# Substitutions in a minibinder against a Fibrobacter DUF4325 protein

The starting design was a 74-residue minibinder set against a largely helical surface of a DUF4325 domain-containing protein from Fibrobacter sp. UWOV1. All structures and outcomes described here came from computational prediction of the interface, not from measurement.

Target sequence: MVTIMSEEILNVKKLVGGESAFAPDYAEQIYSKAEDSIRNKKKITIDFSEINVCPTAFLNIAIGRLFANFSLEQIKEFVILKIPENQTSKFNLVVSVAKEKFKGEH

Starting binder sequence: QDFYKENEGFYSFTEKDLPILAQMPDKGLLLKILENAYFNAVKNGASPELIKAIAKLNFDATFDYEEEVKKKRQ

Computed backbone of the complex, before any changes:
């Protein structure tokens, strides 16, 4: 039996109302949506493609904190990130730091 | 504005600076300083080790700041 999984697209520009994603409350909303998607085994795409200002702290809350509660395998399966090419290094660094900080939490 | 750009040209953070910054009580200000330090470190070709050390402090400061904000809402 083929199960059609619901897919959700979270457009970060639409969420924050502009091209700057910095307010912690919005980062928390992204985290909560991702957490819900993982727990419900549904895919979510979080689309940062139209964001030109996104501080490291915003990404720590929105994405990095997922590593406190979920394995890399769970996150990779359900959370798809669309990242502007000029911010890929920052995103990779946030993930790398989060993985190290939560490594002993099993 | 360009005056930040001009001042940024000579900022050089070392790993010795980071423990001092970690002691700042104003975590909101600390986050702004660390984002600027990250930007300057990348722009100036700083070592990967320094860049990651800045990011590690930024990680800790993020959640310290989040706690600070939650207390103000209560």
């Amino acid at each position: 039996m083929v199960t059609i999984m619901s897919e959700e697209i979270l457009n970060v520009k639409k969420l924050v109302g502009g091209e700057s994603a910095f307010a912690p409350d919005y980062a928390e909303q992204i985290y909560s949506k991702a957490e819900d998607s993982i727990r419900n085994k549904k895919k979510i795409t979080i689309d940062f493609s139209e964001i030109n200002v996104c501080p490291t702290a915003f990404l720590n809350i929105a994405i990095g904190r997922l590593f406190a509660n979920f394995s890399l395998e769970q996150i990779k399966e359900f959370v798809i990130l669309k990242i502007p090419e000029n911010q890929t290094s920052k995103f990779n660094l946030v993930v790398s730091v989060a993985k190290e900080k939560f490594k002993g939490e099993h | 504005q360009d005056f930040y750009k001009e001042n940024e040209g000579f900022y050089s953070f070392t790993e010795k600076d980071l423990p001092i910054l970690a002691q700042m009580p104003d975590k909101g200000l600390l986050l702004k300083i660390l984002e600027n330090a990250y930007f300057n470190a990348v722009k100036n070709g700083a070592s990967p080790e320094l860049i990651k050390a800045i990011a590690k402090l930024n990680f800790d400061a993020t959640f310290d700041y989040e706690e600070e904000v939650k207390k103000k809402r209560q």

The binder's third helix lay against target Pro55, Thr56, Ala57, Lys90 and Leu93. Its fourth helix ran across target Asn60, Ile61 and the stretch from Leu93 to Phe102, forming salt bridges with several charged residues. Each trial was made on, and compared with, the best design so far, called the working design.

## Trial 1. Lys52→Arg/Phe63→Tyr

Binder Lys52 lay against target Leu93 and Val97, hydrogen-bonded to Ser96 and paired with Glu100, while binder Phe63 touched Asn60, Ile61 and Arg65. The predicted verdict on this variant was strongly detrimental. No reliable complex emerged, so neither conservative change could be singled out.

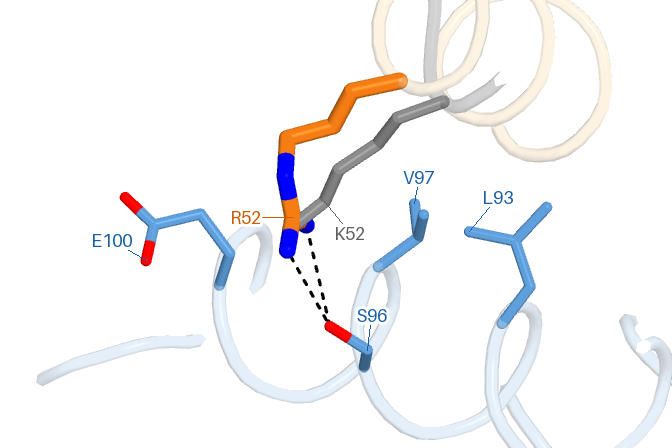
Lys52→Arg beside target Leu93, Ser96, Val97 and Glu100, with the old side chain gray, the new one orange and target residues blue. Dashes in these pictures mark polar contacts in a single prediction; the text follows the consensus of the predictions, so the two can differ.

## Trial 2. Asn58→Phe/Arg73→Lys

Binder Asn58 rested on target Thr56, and binder Arg73 formed a salt bridge with Asp25. With both substitutions, the binder was expected to bind far less tightly. Its placement became uncertain. Lysine preserved the charge, making the bulky ring the likelier cause, though this was not isolated.

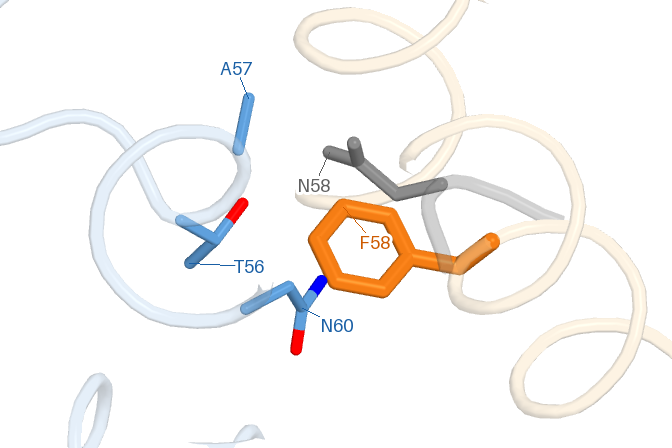
Asn58→Phe near target Thr56, Ala57 and Asn60.

## Trial 3. Asn58→His

This trial changed only binder Asn58, the neighbor of target Thr56. According to the prediction, histidine made the binder much worse at holding the target. No dependable pose was found. Together with the phenylalanine variant, this suggested too little room for a ring.

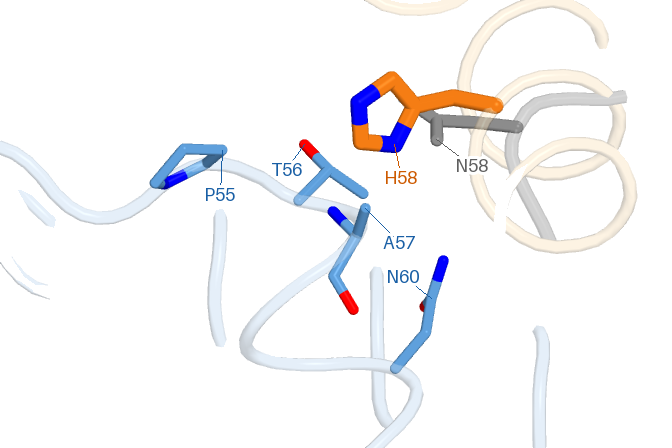
Asn58→His overlaid on the earlier pose, near target Thr56, Ala57 and Asn60.

## Trial 4. Thr62→Trp/Arg73→Val

Binder Thr62 nestled among target Ala57, Asn60 and Ile61 and hydrogen-bonded to Asn60, while binder Arg73 paired with Asp25. Predicted binding was greatly diminished by the pair. The complex could not be modelled with confidence. Tryptophan may have crowded a snug site, and valine could not keep the salt bridge.

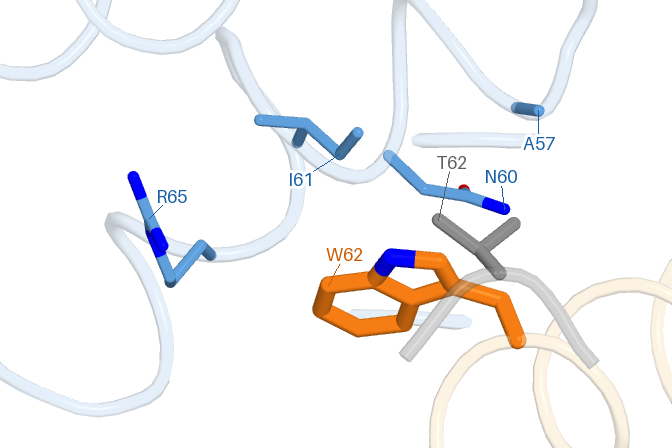
Thr62→Trp among target Ala57, Asn60, Ile61 and Arg65.

## Trial 5. Glu35→Pro/Thr62→Ile

Binder Glu35 touched target Pro55, hydrogen-bonded to the backbone and side chain of Thr56, and paired with Lys90. Binder Thr62 hydrogen-bonded to target Asn60. It seemed that replacing both left computed affinity far lower. The binder had no clear position, perhaps because both polar groups were gone. Proline also tends to disrupt helices.

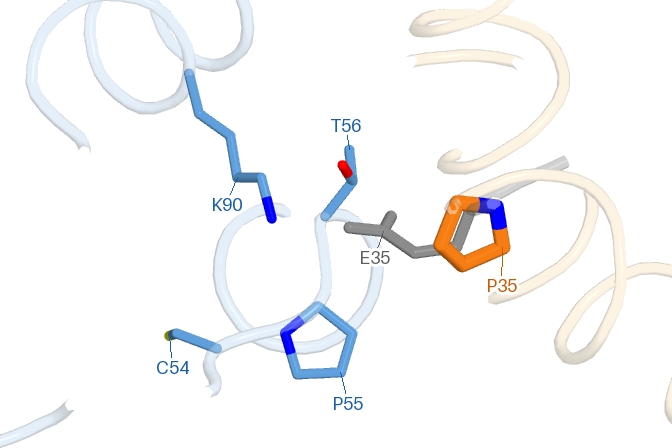
Glu35→Pro overlaid on the earlier pose, near target Pro55, Thr56 and Lys90.

## Trial 6. Glu35→Thr

Binder Glu35, the partner of target Thr56 and Lys90, was replaced alone. Scored against the target, the variant showed a large loss in predicted affinity. Its docking was uncertain. A short, neutral hydroxyl side chain probably could not match the reach and charge of glutamate.

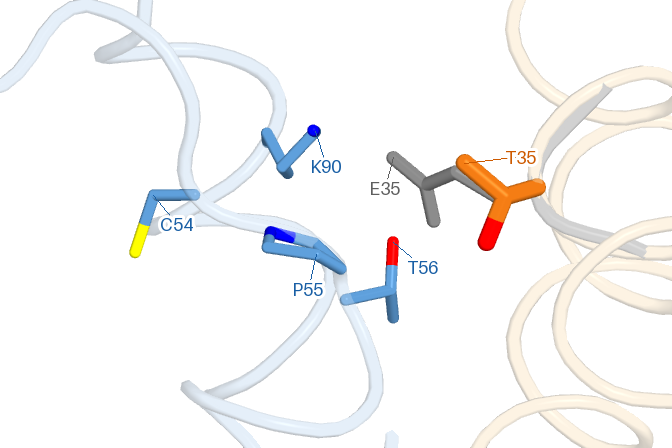
Glu35→Thr overlaid on the earlier pose, near target Pro55, Thr56 and Lys90.

## Trial 7. Phe59→Glu/Thr62→Asn

Binder Phe59 sat among target Asn60, Val97, Ala98, Lys101 and Phe102, and binder Thr62 met Ala57, Asn60 and Ile61. The computed verdict was severely detrimental. No trustworthy pose remained. Putting a carboxylate into a largely nonpolar patch was a plausible cause, although Asn62 may have contributed.

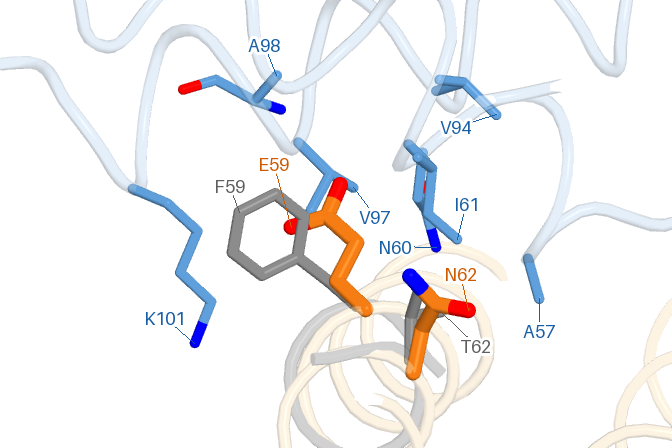
Phe59→Glu/Thr62→Asn overlaid on the earlier pose, near target Asn60, Ile61, Val97, Ala98 and Lys101.

## Trial 8. Ala55→Gly

The methyl group of binder Ala55 rested on target Leu93. With glycine there, the binder was expected to bind much less tightly. The prediction did not settle on a complex. Glycine likely both removed a close nonpolar contact and loosened the fourth helix.

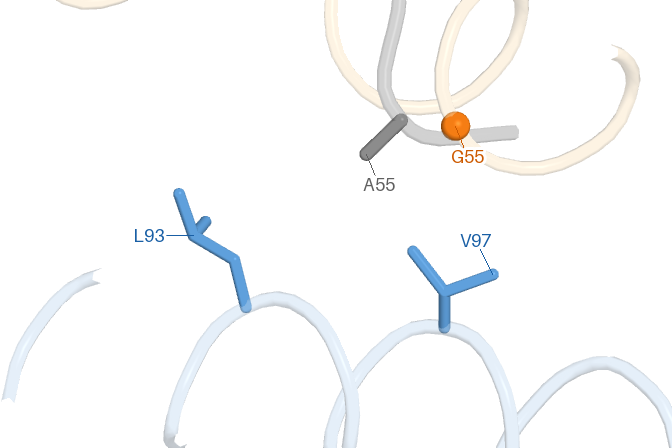
Ala55→Gly near target Leu93 and Val97.

## Trial 9. Asp60→Arg

Binder Asp60 formed a salt bridge with target Lys101. According to the prediction, arginine made the binder far worse at holding the target. No convincing arrangement was found, presumably because an attractive pair had become two positive charges.

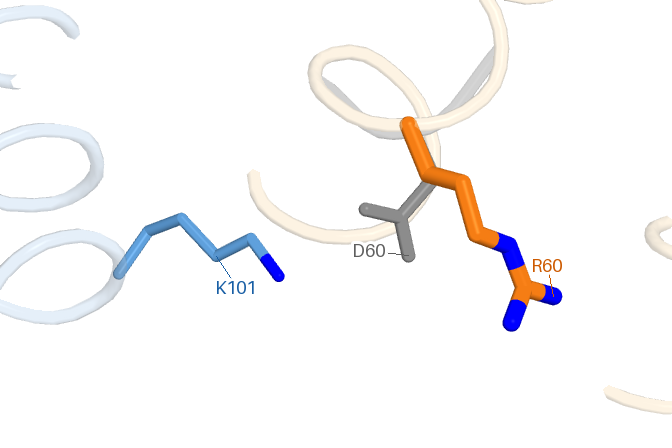
Asp60→Arg beside target Lys101.

## Trial 10. Glu35→Val

Here valine was examined in place of binder Glu35, which contacted target Pro55, Thr56 and Lys90. Modelled binding was sharply diminished. The pose was unreliable, probably because valine could supply neither the hydrogen bonds nor the salt bridge.

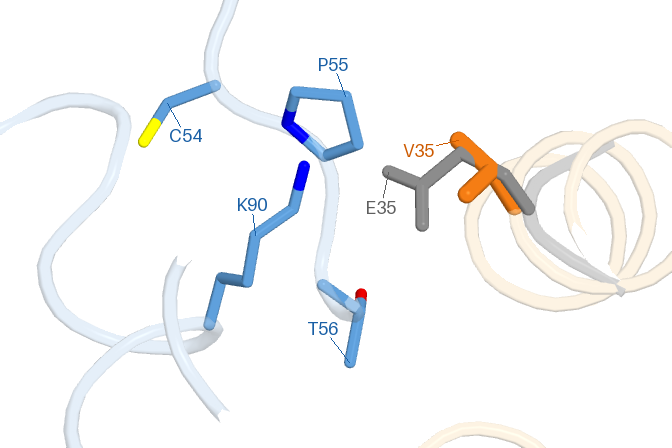
Glu35→Val overlaid on the earlier pose, near target Pro55, Thr56 and Lys90.

## Trial 11. Leu31→Tyr/Glu66→Met

Binder Leu31 touched target Ala57. Binder Glu66 lay on Ile61 and paired with Arg65, but was close to the like-charged Glu28. The two substitutions appeared to leave predicted affinity far lower.

Tyr31 still met Ala57, and Met66 retained only the Ile61 contact. Binder Glu35 and Tyr38 gained packing against target Thr56, while binder Asn58 exchanged its packing there for a hydrogen bond. The larger ring may have shifted this region, but the contacts did not clearly explain the loss.

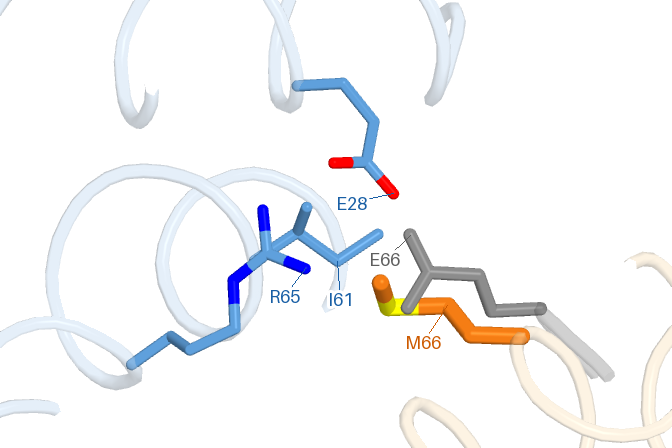
Glu66→Met near target Glu28, Ile61 and Arg65.

## Trial 12. Tyr38→Trp/Phe63→Tyr

Binder Tyr38 lay across target Lys90 and Leu93, and binder Phe63 touched Asn60, Ile61 and Arg65. The variant scored as a large loss in predicted affinity. It could not be placed reliably. Both side chains grew and may have fitted poorly. Tyr63 was shared with Trial 1 but was never tested alone.

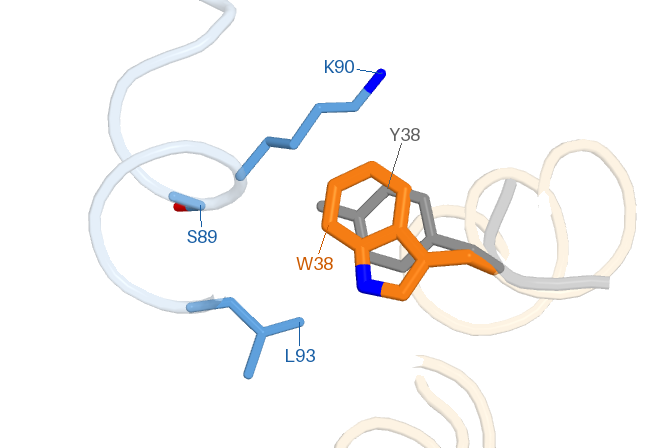
Tyr38→Trp overlaid on the earlier pose, near target Ser89, Lys90 and Leu93.

## Trial 13. Glu35→Leu/Asp60→Glu

Binder Glu35 and Asp60 paired with target Lys90 and Lys101, respectively. The predicted verdict on changing both was strongly detrimental. The binding mode was left unresolved. Glu60 kept its charge, so losing the carboxylate at 35 was the likelier explanation.

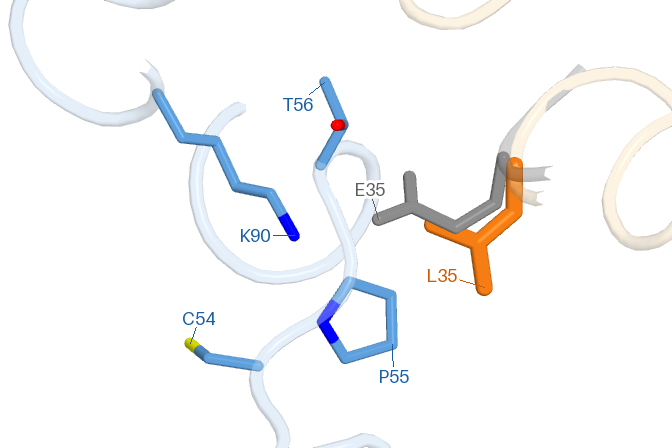
Glu35→Leu overlaid on the earlier pose, near target Pro55, Thr56 and Lys90.

## Trial 14. Glu35→Ile

Isoleucine alone replaced binder Glu35, which linked target Thr56 and Lys90. The binder was expected to bind far less tightly. No credible pose resulted, suggesting that nonpolar bulk could not stand in for these polar bonds.

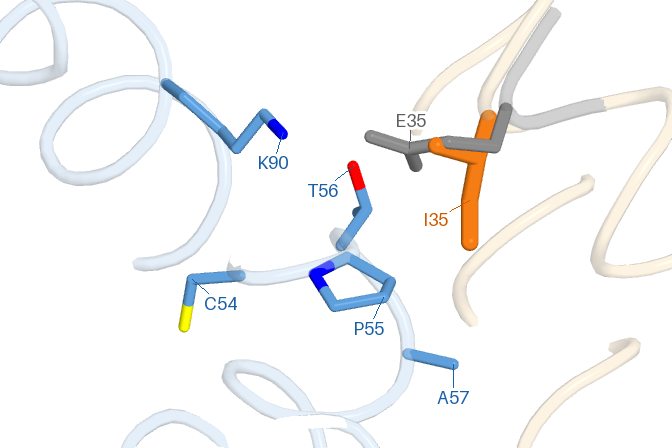
Glu35→Ile overlaid on the earlier pose, near target Pro55, Thr56 and Lys90.

## Trial 15. Phe39→Tyr

Binder Phe39, in the third helix, made no consistent contact with the target. According to the prediction, tyrosine made the binder better at holding the target, and this variant became the working design. Tyr39 had no lasting target contact either, so the contacts did not explain the gain. An indirect effect on the binder's own structure was possible.

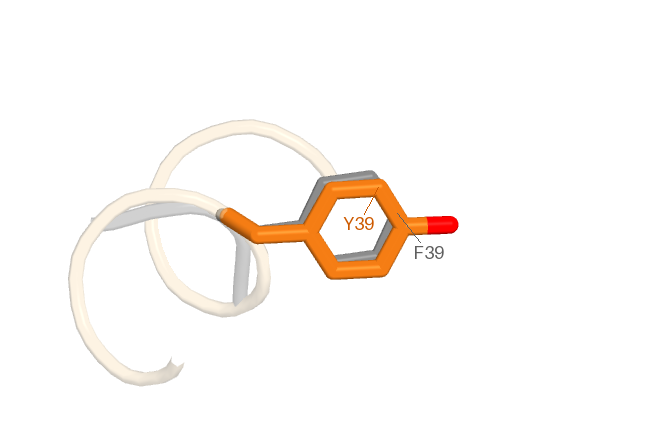
Phe39→Tyr, with no target residue close enough to be drawn.

## Trial 16. Lys52→Glu/Glu66→Met

Binder Lys52 contacted target Leu93, Ser96, Val97 and Glu100, while binder Glu66 lay on Ile61 near Arg65 and Glu28. Predicted binding was enhanced by the pair, and both substitutions joined Tyr39 in the working design.

Glu52 gave up the lysine's contacts and sat near the like-charged Glu100. Met66 stayed on Ile61, shedding both the Arg65 salt bridge and the repulsion from Glu28, and binder Phe63 lost touch with Ile61. A neutral side chain may have suited this mixed-charge patch, but the contacts explained the gain poorly and neither substitution was isolated. The tolerance of Met66 here pointed tentatively to Tyr31 as the problem in Trial 11.

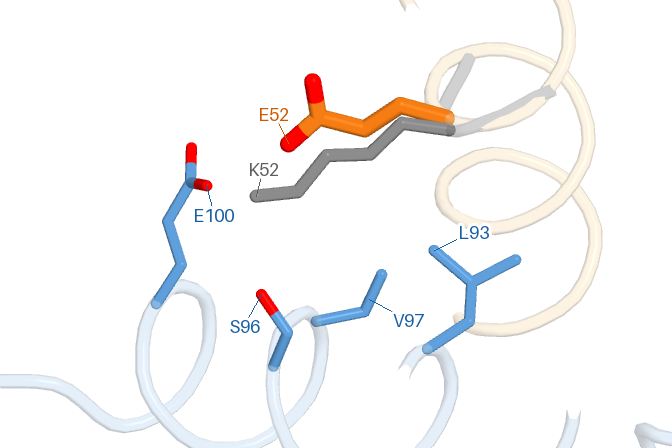
Lys52→Glu near target Leu93, Ser96, Val97 and Glu100.

## Trial 17. Leu31→Met/Tyr38→Gln

Binder Leu31 rested on target Ala57, and binder Tyr38 covered Lys90 and Leu93. It seemed that these substitutions left computed affinity much lower. Met31 only grazed Ala57, and Gln38 traded the ring's packing for a hydrogen bond to Thr56. Binder Asn58 also lost a hydrogen bond it had acquired with target Asn60. Reduced nonpolar packing probably outweighed the new bond.

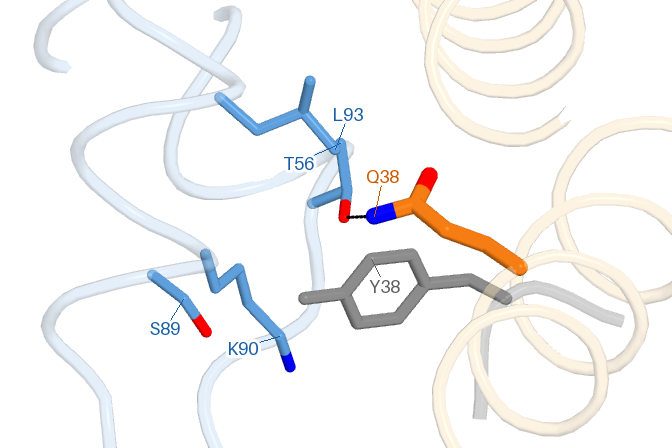
Tyr38→Gln near target Thr56, Ser89, Lys90 and Leu93.

## Trial 18. Glu35→Asn/Thr62→Ser

Binder Glu35 bonded to target Thr56 and Lys90, and binder Thr62 met Ala57, Asn60 and Ile61. Scored against the target, the variant showed a large loss in predicted affinity. No firm pose was obtained. Both replacements were polar, but asparagine lacked glutamate's length and charge and serine lacked threonine's methyl group, so either could have been responsible.

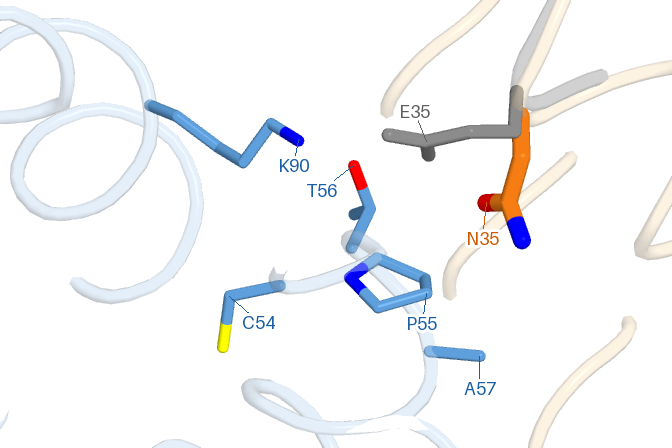
Glu35→Asn overlaid on the earlier pose, near target Pro55, Thr56 and Lys90.

## The final design and the target's preferences

The best design came from Trial 16 and carried Phe39→Tyr/Lys52→Glu/Glu66→Met. It was predicted to bind far better than the starting design, with a confidently modelled interface.

Final binder sequence: QDFYKENEGFYSFTEKDLPILAQMPDKGLLLKILENAYYNAVKNGASPELIEAIAKLNFDATFDYMEEVKKKRQ

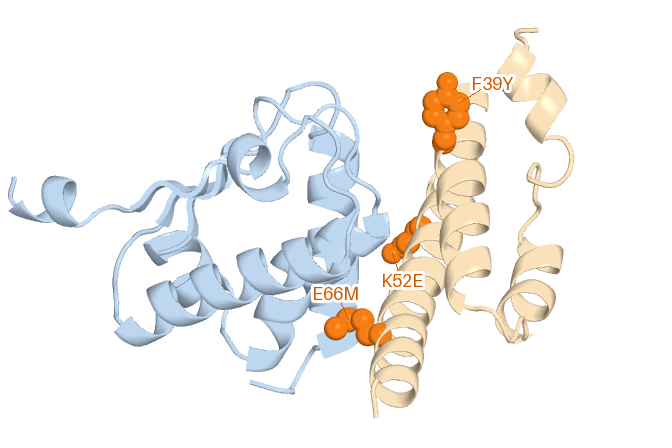
The final complex, with the target pale blue, the binder pale orange and side chains that differ from the start as orange spheres.

The predictions favored glutamate at binder position 35, where it engaged target Thr56 and Lys90. Every replacement tried there was neutral, and all fared badly. Single substitutions also supported Ala55 against target Leu93, a compact Asn58 beside Thr56 and Asn60, and an acidic residue at 60 facing Lys101.

Evidence for the remaining contacts came from paired substitutions and was less direct. It favored keeping binder Phe59 against target Val97, Ala98 and Phe102, Thr62 and Phe63 around Asn60, Tyr38 over Lys90 and Leu93, Leu31 on Ala57, and Arg73 opposite Asp25. Binder Lys56, paired with target Glu100, was untested.

The predictions preferred tyrosine at binder position 39 and the combination of Glu52 with Met66, so the original salt bridges at 52 and 66 appeared dispensable. They argued against removing the carboxylate at 35, placing a ring at 58, using glycine at 55 or setting a positive charge opposite target Lys101, and more tentatively against resizing the closely packed side chains at 31, 38, 62 and 63.